The target was a DUF2267 domain-containing protein from Hymenobacteraceae.

Target sequence: MIFENYLKDGKTWLHELCTYLGIDDEQKASRIFRAVLHAIRDRIQPGEAIHLGAQLPIIWKGIYFDGFSLHEPVRIRHEDEWLEFIRSKDSGADQADFPTLDHAYYAFQDVMSFLRDHISEGQYQQIAQALHSEITVPA

Starting antibody Fv, numbered sequentially along each chain: VH: QITLKESGPTLVKPTQTLTLTCTFSGFSLDDPKIMVSWIRQPPGKALEWLASIGANDAKFNNPSLKSRLTVTKDTSKNQVVLTMTNMDPVDTATYYCARLSRDGLIIIGFDVWGQGTLVTVSS VL: DIQMTQSPSSLSTSVGDRVTITCRASQGIFSAVAWYQQKPGKAPKLLIYAASNLQSGVASRFSGSGSGTDFTFTISSLQPEDVATYFCQQVNLPSLTFGQGTKLEIK

Modelled complex:
């Protein structure tokens, strides 16, 4: 079944992401990944956001583009603002997946490390370059 | 009750490959909060992280050494193996196996260490 | 690659004195710092994680603070058993780096 293969690819990414995040709660990992992906999508130029989406498995591509619209990229000046922006994307109750900015910081680093290993090097470097001035990004 | 112990040769000649084994107990590498790591320390010098391995295929290598390092695991034996190629006298160090742990998303660090094994590289 | 610059390289002070050791990251790492104690001939022991959290079983005279690039490790009242080398470490995967260490001695 075509849907089963797409679900399998999405679950494979999610299972591995749990290892990068150091958690065993897949529902929490999925909310974290969605939050970070949506923050990146809305911070970078729309063309770059479309190119990142093209690198994702179908299920994650659907989640990534959910609610996307063409706007000016969100303006972020400082690392704290970036981490609060990630927290604002949390679909969990009261942003409970990111209790502090430290939690958002670690999650962002881990998701970026995951993306570095799962998308093309050229695409990863383009995203890292776009984010570098506001926040430390894994090399 | 949580323990790690390094084993392998203590003397290696230049250009040879070093193989070290870490045997651990009291935890599982199937736990995503845990990685087993290798760290070395030349006599009288700073600690240098080499590699970490965790659940699934999660592996991380020190970028400056990654072409020389291979880390593997055997979960059924509670073992992690470090292989380091093309050894040189500057690689003389105490080699430690340590547990890297997390509390949720927060990285704690190396909370349990083996006693270390001195590896000397000389002709 | 994130470098950790630790100072001083050595320190000699008296029992009961307050000890301060600093560590600077080459770029912002928020609170991703651990501090270790290493006695001669022994493996390091973790004291502080996430810049300011005391590891279980560690004496309350040890503390840490800082965020961003500048981090401080403090012993509030030096004890004889605190003679050791102290290391900071940045804990951002996929790369982990240690400071060069501070050798602490008693006058």

All structures and binding changes were computational predictions, not measurements.

## Trial 1: Heavy-chain L105Y

Heavy-chain L105, in CDR-H3, lay against target L21, I32 and H103. With L105Y, the binder was predicted to hold the target about as firmly, and leucine stayed. Tyrosine lost L21 but reached target I23, K28 and A107 and hydrogen-bonded to the D97 backbone, apparently an even exchange.

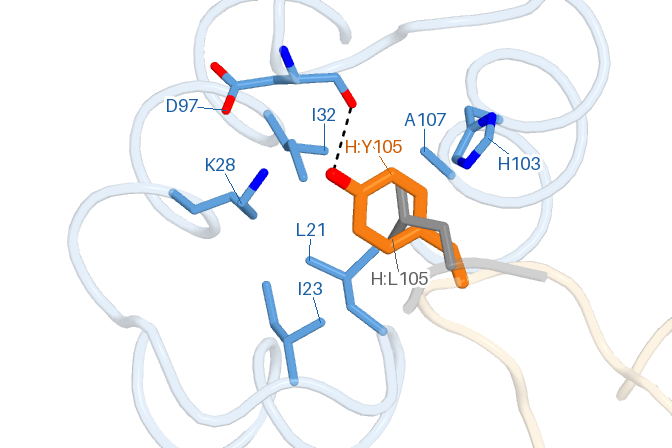
Heavy-chain L105Y (old side chain gray, new orange) is shown with target L21, I32, D97 and H103 (blue). Dashes in these pictures mark polar contacts in a single prediction; the discussion ignores those that don't recur across predictions.

## Trial 2: Light-chain L93Y

Light-chain L93, in CDR-L3, only grazed target S113. For the L93Y variant, predicted affinity fell sharply, and the replacement was dropped. No reliable pose emerged; perhaps the aromatic ring needed more room than was available.

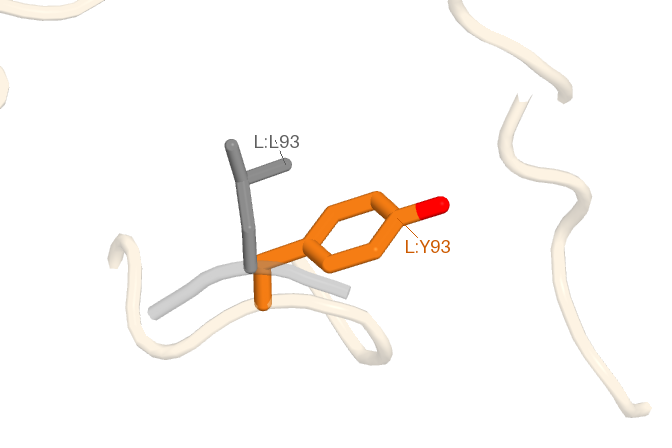
Light-chain L93Y is laid onto the earlier pose, with no target residue near enough to draw.

## Trial 3: Light-chain P94S

Light-chain P94, in CDR-L3, rested against target R116. For the P94S variant, predicted binding improved, making it the running best. Serine only brushed target S113, R116 and P138, but light-chain N92 switched its hydrogen bond from target Y105 to Q109, and light-chain I2 reached target T136. Removing the rigid proline may have let the loop settle differently.

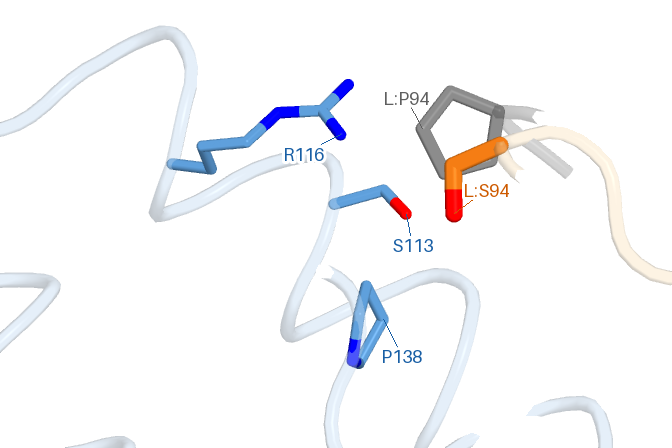
Light-chain P94S is shown with target S113, R116 and P138.

## Trial 4: Heavy-chain R102D

Heavy-chain R102, in CDR-H3, formed a salt bridge with target D110, hydrogen-bonded to the Y20 and L21 backbone, and touched G22. The R102D variant showed far poorer predicted binding and was discarded. It had no dependable pose. Aspartate presumably could not replace those bonds and would repel D110.

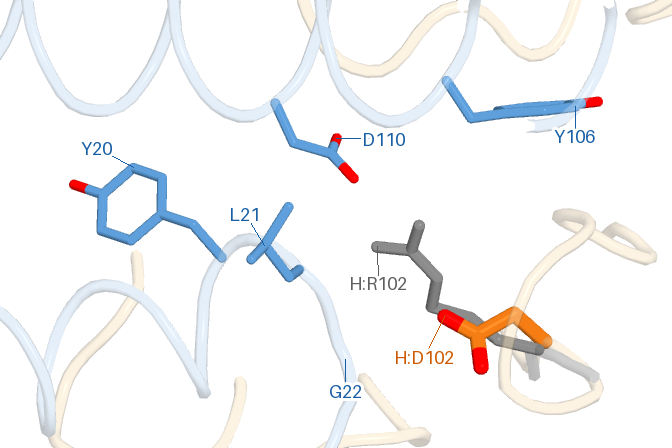
Heavy-chain R102D is laid onto the earlier pose beside target Y20, L21 and D110.

## Trial 5: Light-chain F30Y

Light-chain F30, in CDR-L1, nestled among target E79, D80, L83, L101, D102 and Y105. The computed outcome of F30Y was a greatly destabilized complex, so phenylalanine stayed. The variant could not be placed reliably. This partly hydrophobic pocket may lack space or a bonding partner for the added hydroxyl.

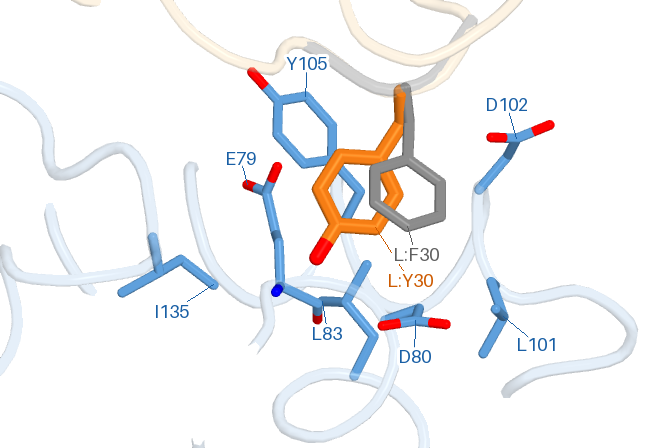
Light-chain F30Y is laid onto the earlier pose among target L83, L101, D102 and Y105.

## Trial 6: Heavy-chain K33L and light-chain A32W

Heavy-chain K33, in CDR-H1, skimmed target G22, while light-chain A32, in CDR-L1, met target Y105 and Y106. In predicted binding, the K33L and A32W variant greatly underperformed the running best and was dropped. No trustworthy pose resulted. Crowding by tryptophan was plausible, but neither replacement was tested alone.

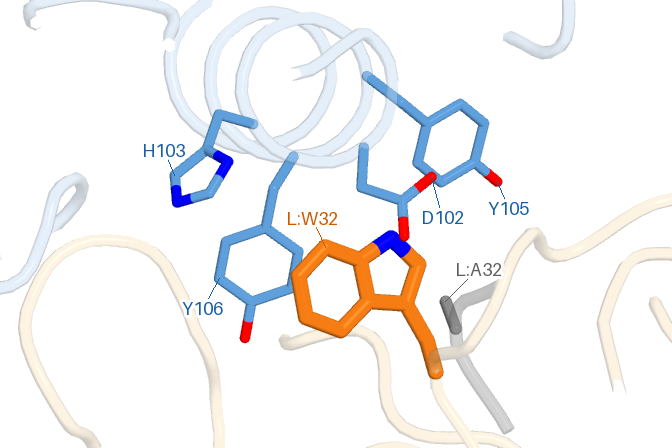
Light-chain A32W is shown with target D102, H103, Y105 and Y106.

## Trial 7: Heavy-chain K33Y and I106L

Heavy-chain K33 lay just within reach of target G22, and I106, in CDR-H3, contacted target D102, H103 and Y106. With K33Y and I106L, the modelled binder held the target less firmly, and neither was kept. Tyrosine met target G22 and I23 and hydrogen-bonded to D24, while leucine retained isoleucine's partners. These contacts did not explain the decline.

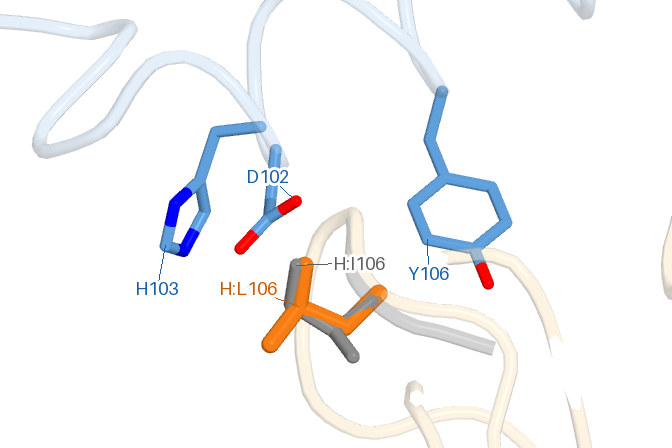
Heavy-chain I106L is shown with target D102, H103 and Y106.

## Trial 8: Heavy-chain R102W and light-chain I29V

Heavy-chain R102 linked target D110 to the Y20 and L21 backbone; light-chain I29, in CDR-L1, grazed target E79 and Y105. For the R102W and I29V variant, predicted affinity fell steeply, and both were discarded. The pose was uncertain. Given trial 4, losing arginine was the likelier cause, although valine may have contributed.

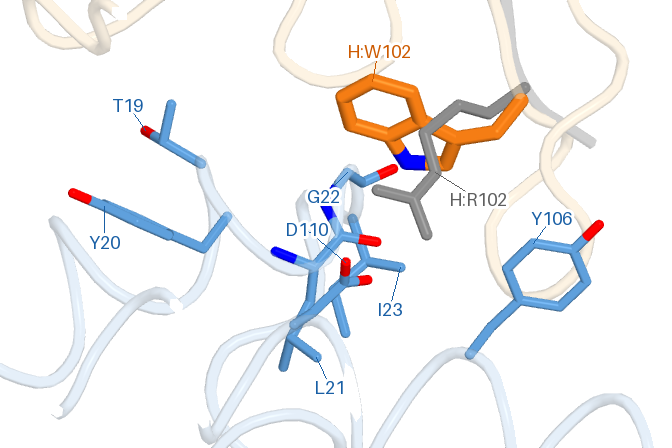
Heavy-chain R102W is laid onto the earlier pose beside target Y20, L21 and D110.

## Trial 9: Light-chain S94N

Light-chain S94 lightly touched target S113, R116 and P138. For the S94N variant, predicted binding persisted essentially unchanged, so serine remained. Asparagine hydrogen-bonded to S113 and R116, perhaps only repaying the cost of displacing water.

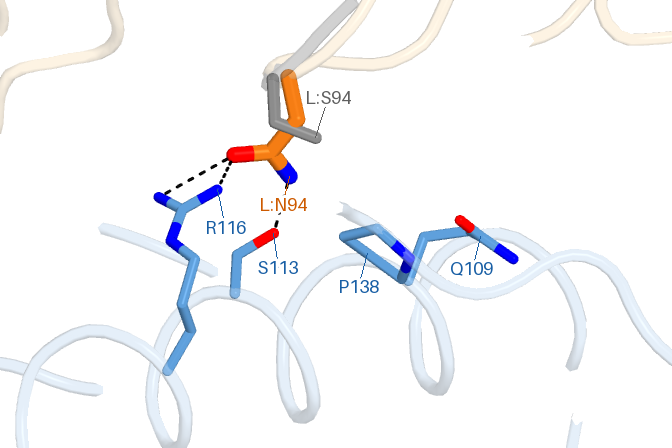
Light-chain S94N is shown with target Q109, S113, R116 and P138.

## Trial 10: Heavy-chain G104D

Heavy-chain G104, in CDR-H3, made scant contact with target L21, G22 and I23. The G104D variant showed better predicted binding and became the running best. Aspartate formed a salt bridge with target K28, and its backbone hydrogen-bonded to target H103. The new charge pair probably accounted for much of the gain.

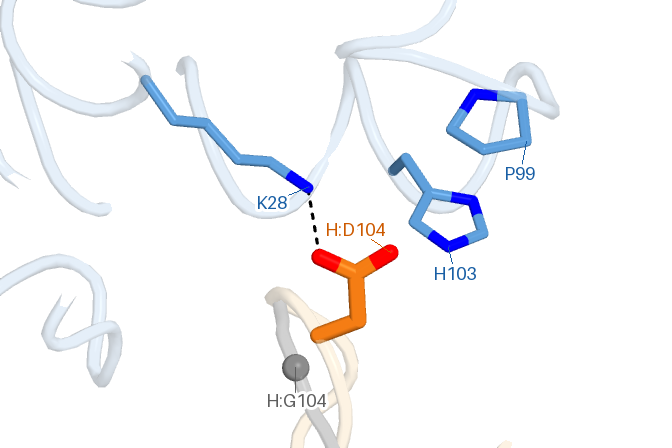
Heavy-chain G104D is shown with target K28, P99 and H103.

## Trial 11: Heavy-chain I107V and light-chain I29Y

Heavy-chain I107, in CDR-H3, leaned on target Y106, and light-chain I29 brushed target Y105. Together, I107V and I29Y left the complex's computed stability about unchanged and were not carried forward. Valine still met Y106, and tyrosine only skimmed target Y105 and T136, suggesting that little was gained or lost.

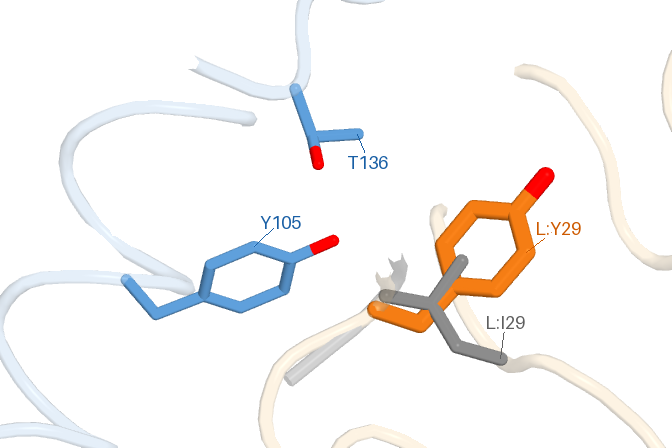
Light-chain I29Y is shown with target Y105 and T136.

## Trial 12: Heavy-chain A58V and light-chain L93I

Heavy-chain A58, in CDR-H2, touched target T19, and light-chain L93 now rested on target Y20. In predicted binding, the A58V and L93I variant outperformed the running best and succeeded it. Valine spanned target E16, T19 and Y20, while isoleucine grazed target Y20, D110 and S113. Heavy-chain K33 gained a salt bridge with target D24, although heavy-chain D31 brought a like charge near that residue. Valine's fuller coverage of the helix may have helped, but neither replacement could be credited separately.

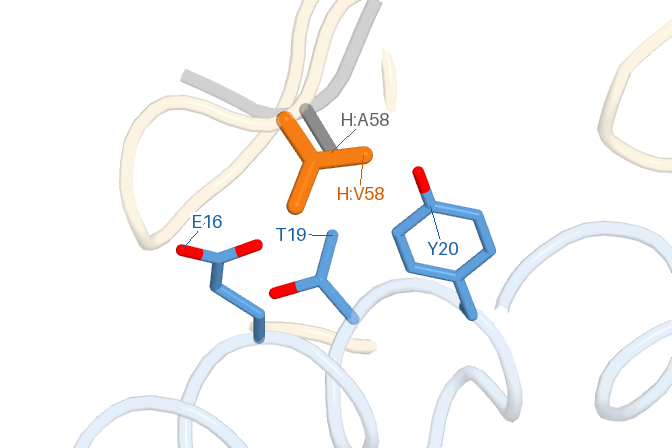
Heavy-chain A58V is shown with target E16, T19 and Y20.

## Trial 13: Light-chain N92Q

Light-chain N92, in CDR-L3, hydrogen-bonded to target Q109. With N92Q, the binder was expected to hold the target about as firmly, and asparagine stayed. The longer glutamine met target P138 instead, and light-chain S94 lost a hydrogen bond it had acquired to target R116. The new packing may have offset the lost bonds.

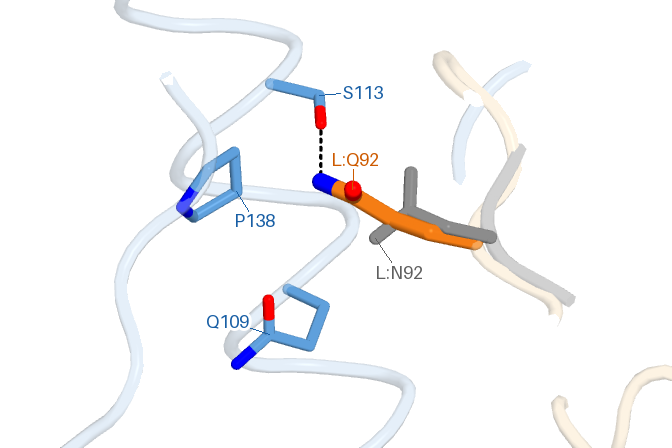
Light-chain N92Q is shown with target Q109, S113 and P138.

## Trial 14: Heavy-chain K33R

Heavy-chain K33 touched target G22 and paired with target D24. For the K33R variant, predicted affinity stayed roughly level, and lysine was retained. Arginine kept the G22 contact without the salt bridge, but heavy-chain D31 no longer lay near D24. Attraction and repulsion may have disappeared together.

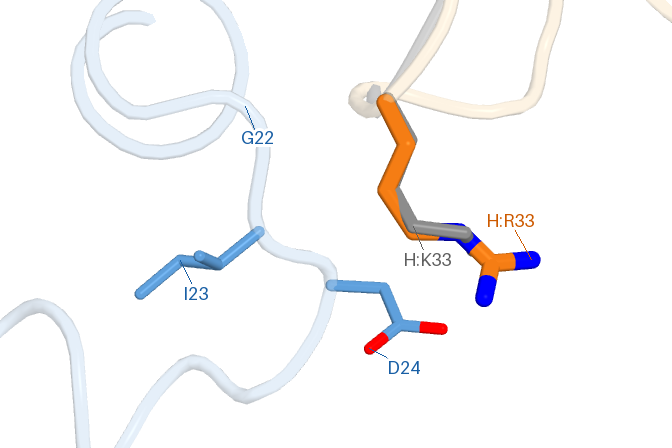
Heavy-chain K33R is shown with target G22, I23 and D24.

## Trial 15: Heavy-chain N56R

Heavy-chain N56, in CDR-H2, lay against target H15 and hydrogen-bonded to its backbone and to target T19. For the N56R variant, computed binding remained much the same, so asparagine stayed. Arginine preserved only the H15 contacts, and hydrogen bonds from heavy-chain A55 to target T19 and light-chain S31 to target D102 vanished. The contacts left this tolerance unexplained.

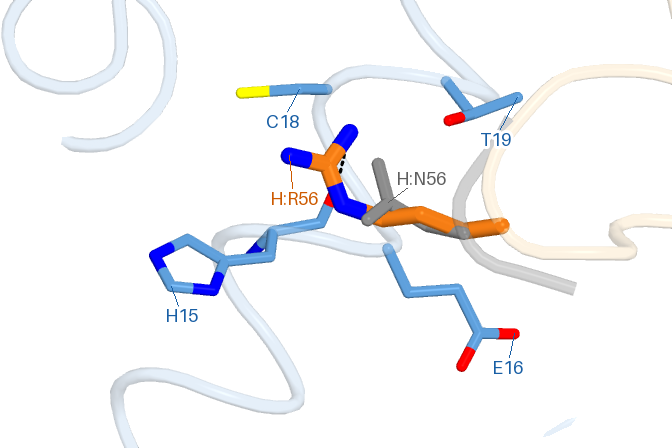
Heavy-chain N56R is shown with target H15, E16, C18 and T19.

## Trial 16: Heavy-chain P32Q and G54E

Heavy-chain P32, in CDR-H1, contacted target C18, I23 and D24; heavy-chain G54, in CDR-H2, brushed target T19. The P32Q and G54E variant showed poorer predicted binding and was dropped. Glutamine hydrogen-bonded to T19 and D24, and glutamate rested against T19. However, heavy-chain K33 lost its salt bridge, and heavy-chain A55 and N56 lost hydrogen bonds to target T19 and H15, respectively. Replacing proline or glycine may have disturbed the loops' shapes.

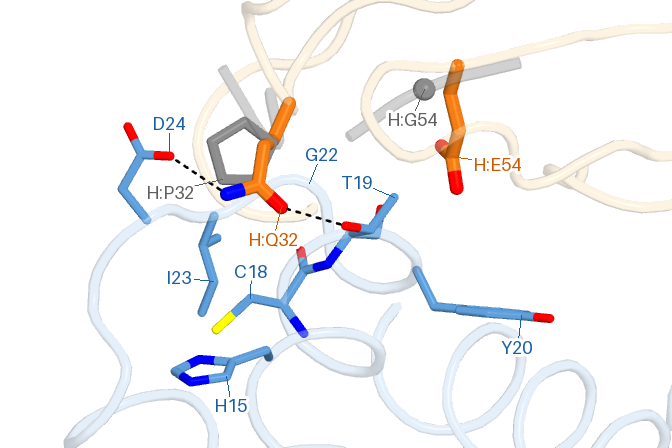
Heavy-chain P32Q and G54E are shown with target H15, C18, T19 and D24.

## What the predictions favored

The overall best came from trial 12 and carried heavy-chain A58V and G104D with light-chain L93I and P94S. Its predicted binding far exceeded that of the start.

Final sequence: VH: QITLKESGPTLVKPTQTLTLTCTFSGFSLDDPKIMVSWIRQPPGKALEWLASIGANDVKFNNPSLKSRLTVTKDTSKNQVVLTMTNMDPVDTATYYCARLSRDDLIIIGFDVWGQGTLVTVSS VL: DIQMTQSPSSLSTSVGDRVTITCRASQGIFSAVAWYQQKPGKAPKLLIYAASNLQSGVASRFSGSGSGTDFTFTISSLQPEDVATYFCQQVNISSLTFGQGTKLEIK

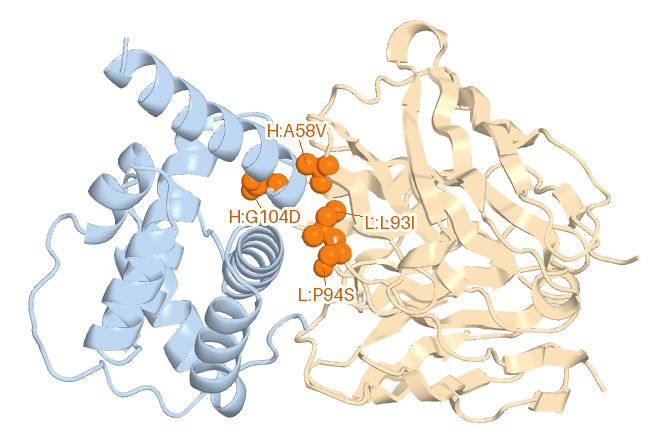
The final complex shows the target in pale blue, the binder in pale orange and the changed side chains as orange spheres.

The predictions favored complementary charges in heavy-chain CDR-H3: R102 for target D110 and the nearby backbone, and D104 for target K28. Beside them, hydrophobic heavy-chain residues 105 to 107 covered target L21, I32, H103 and Y106, while heavy-chain V58 and F60 met target Y20. In the light chain, they favored phenylalanine at 30, against target L83, L101 and Y105, and a small polar residue at 94, facing target S113 and R116.

The clearest changes to avoid were losing heavy-chain R102 and placing tyrosine at light-chain 30 or 93. Paired replacements also suggested caution with bulk at light-chain 32 and with altering heavy-chain P32 or G54. Extra hydrogen bonds alone did not ensure better predicted binding.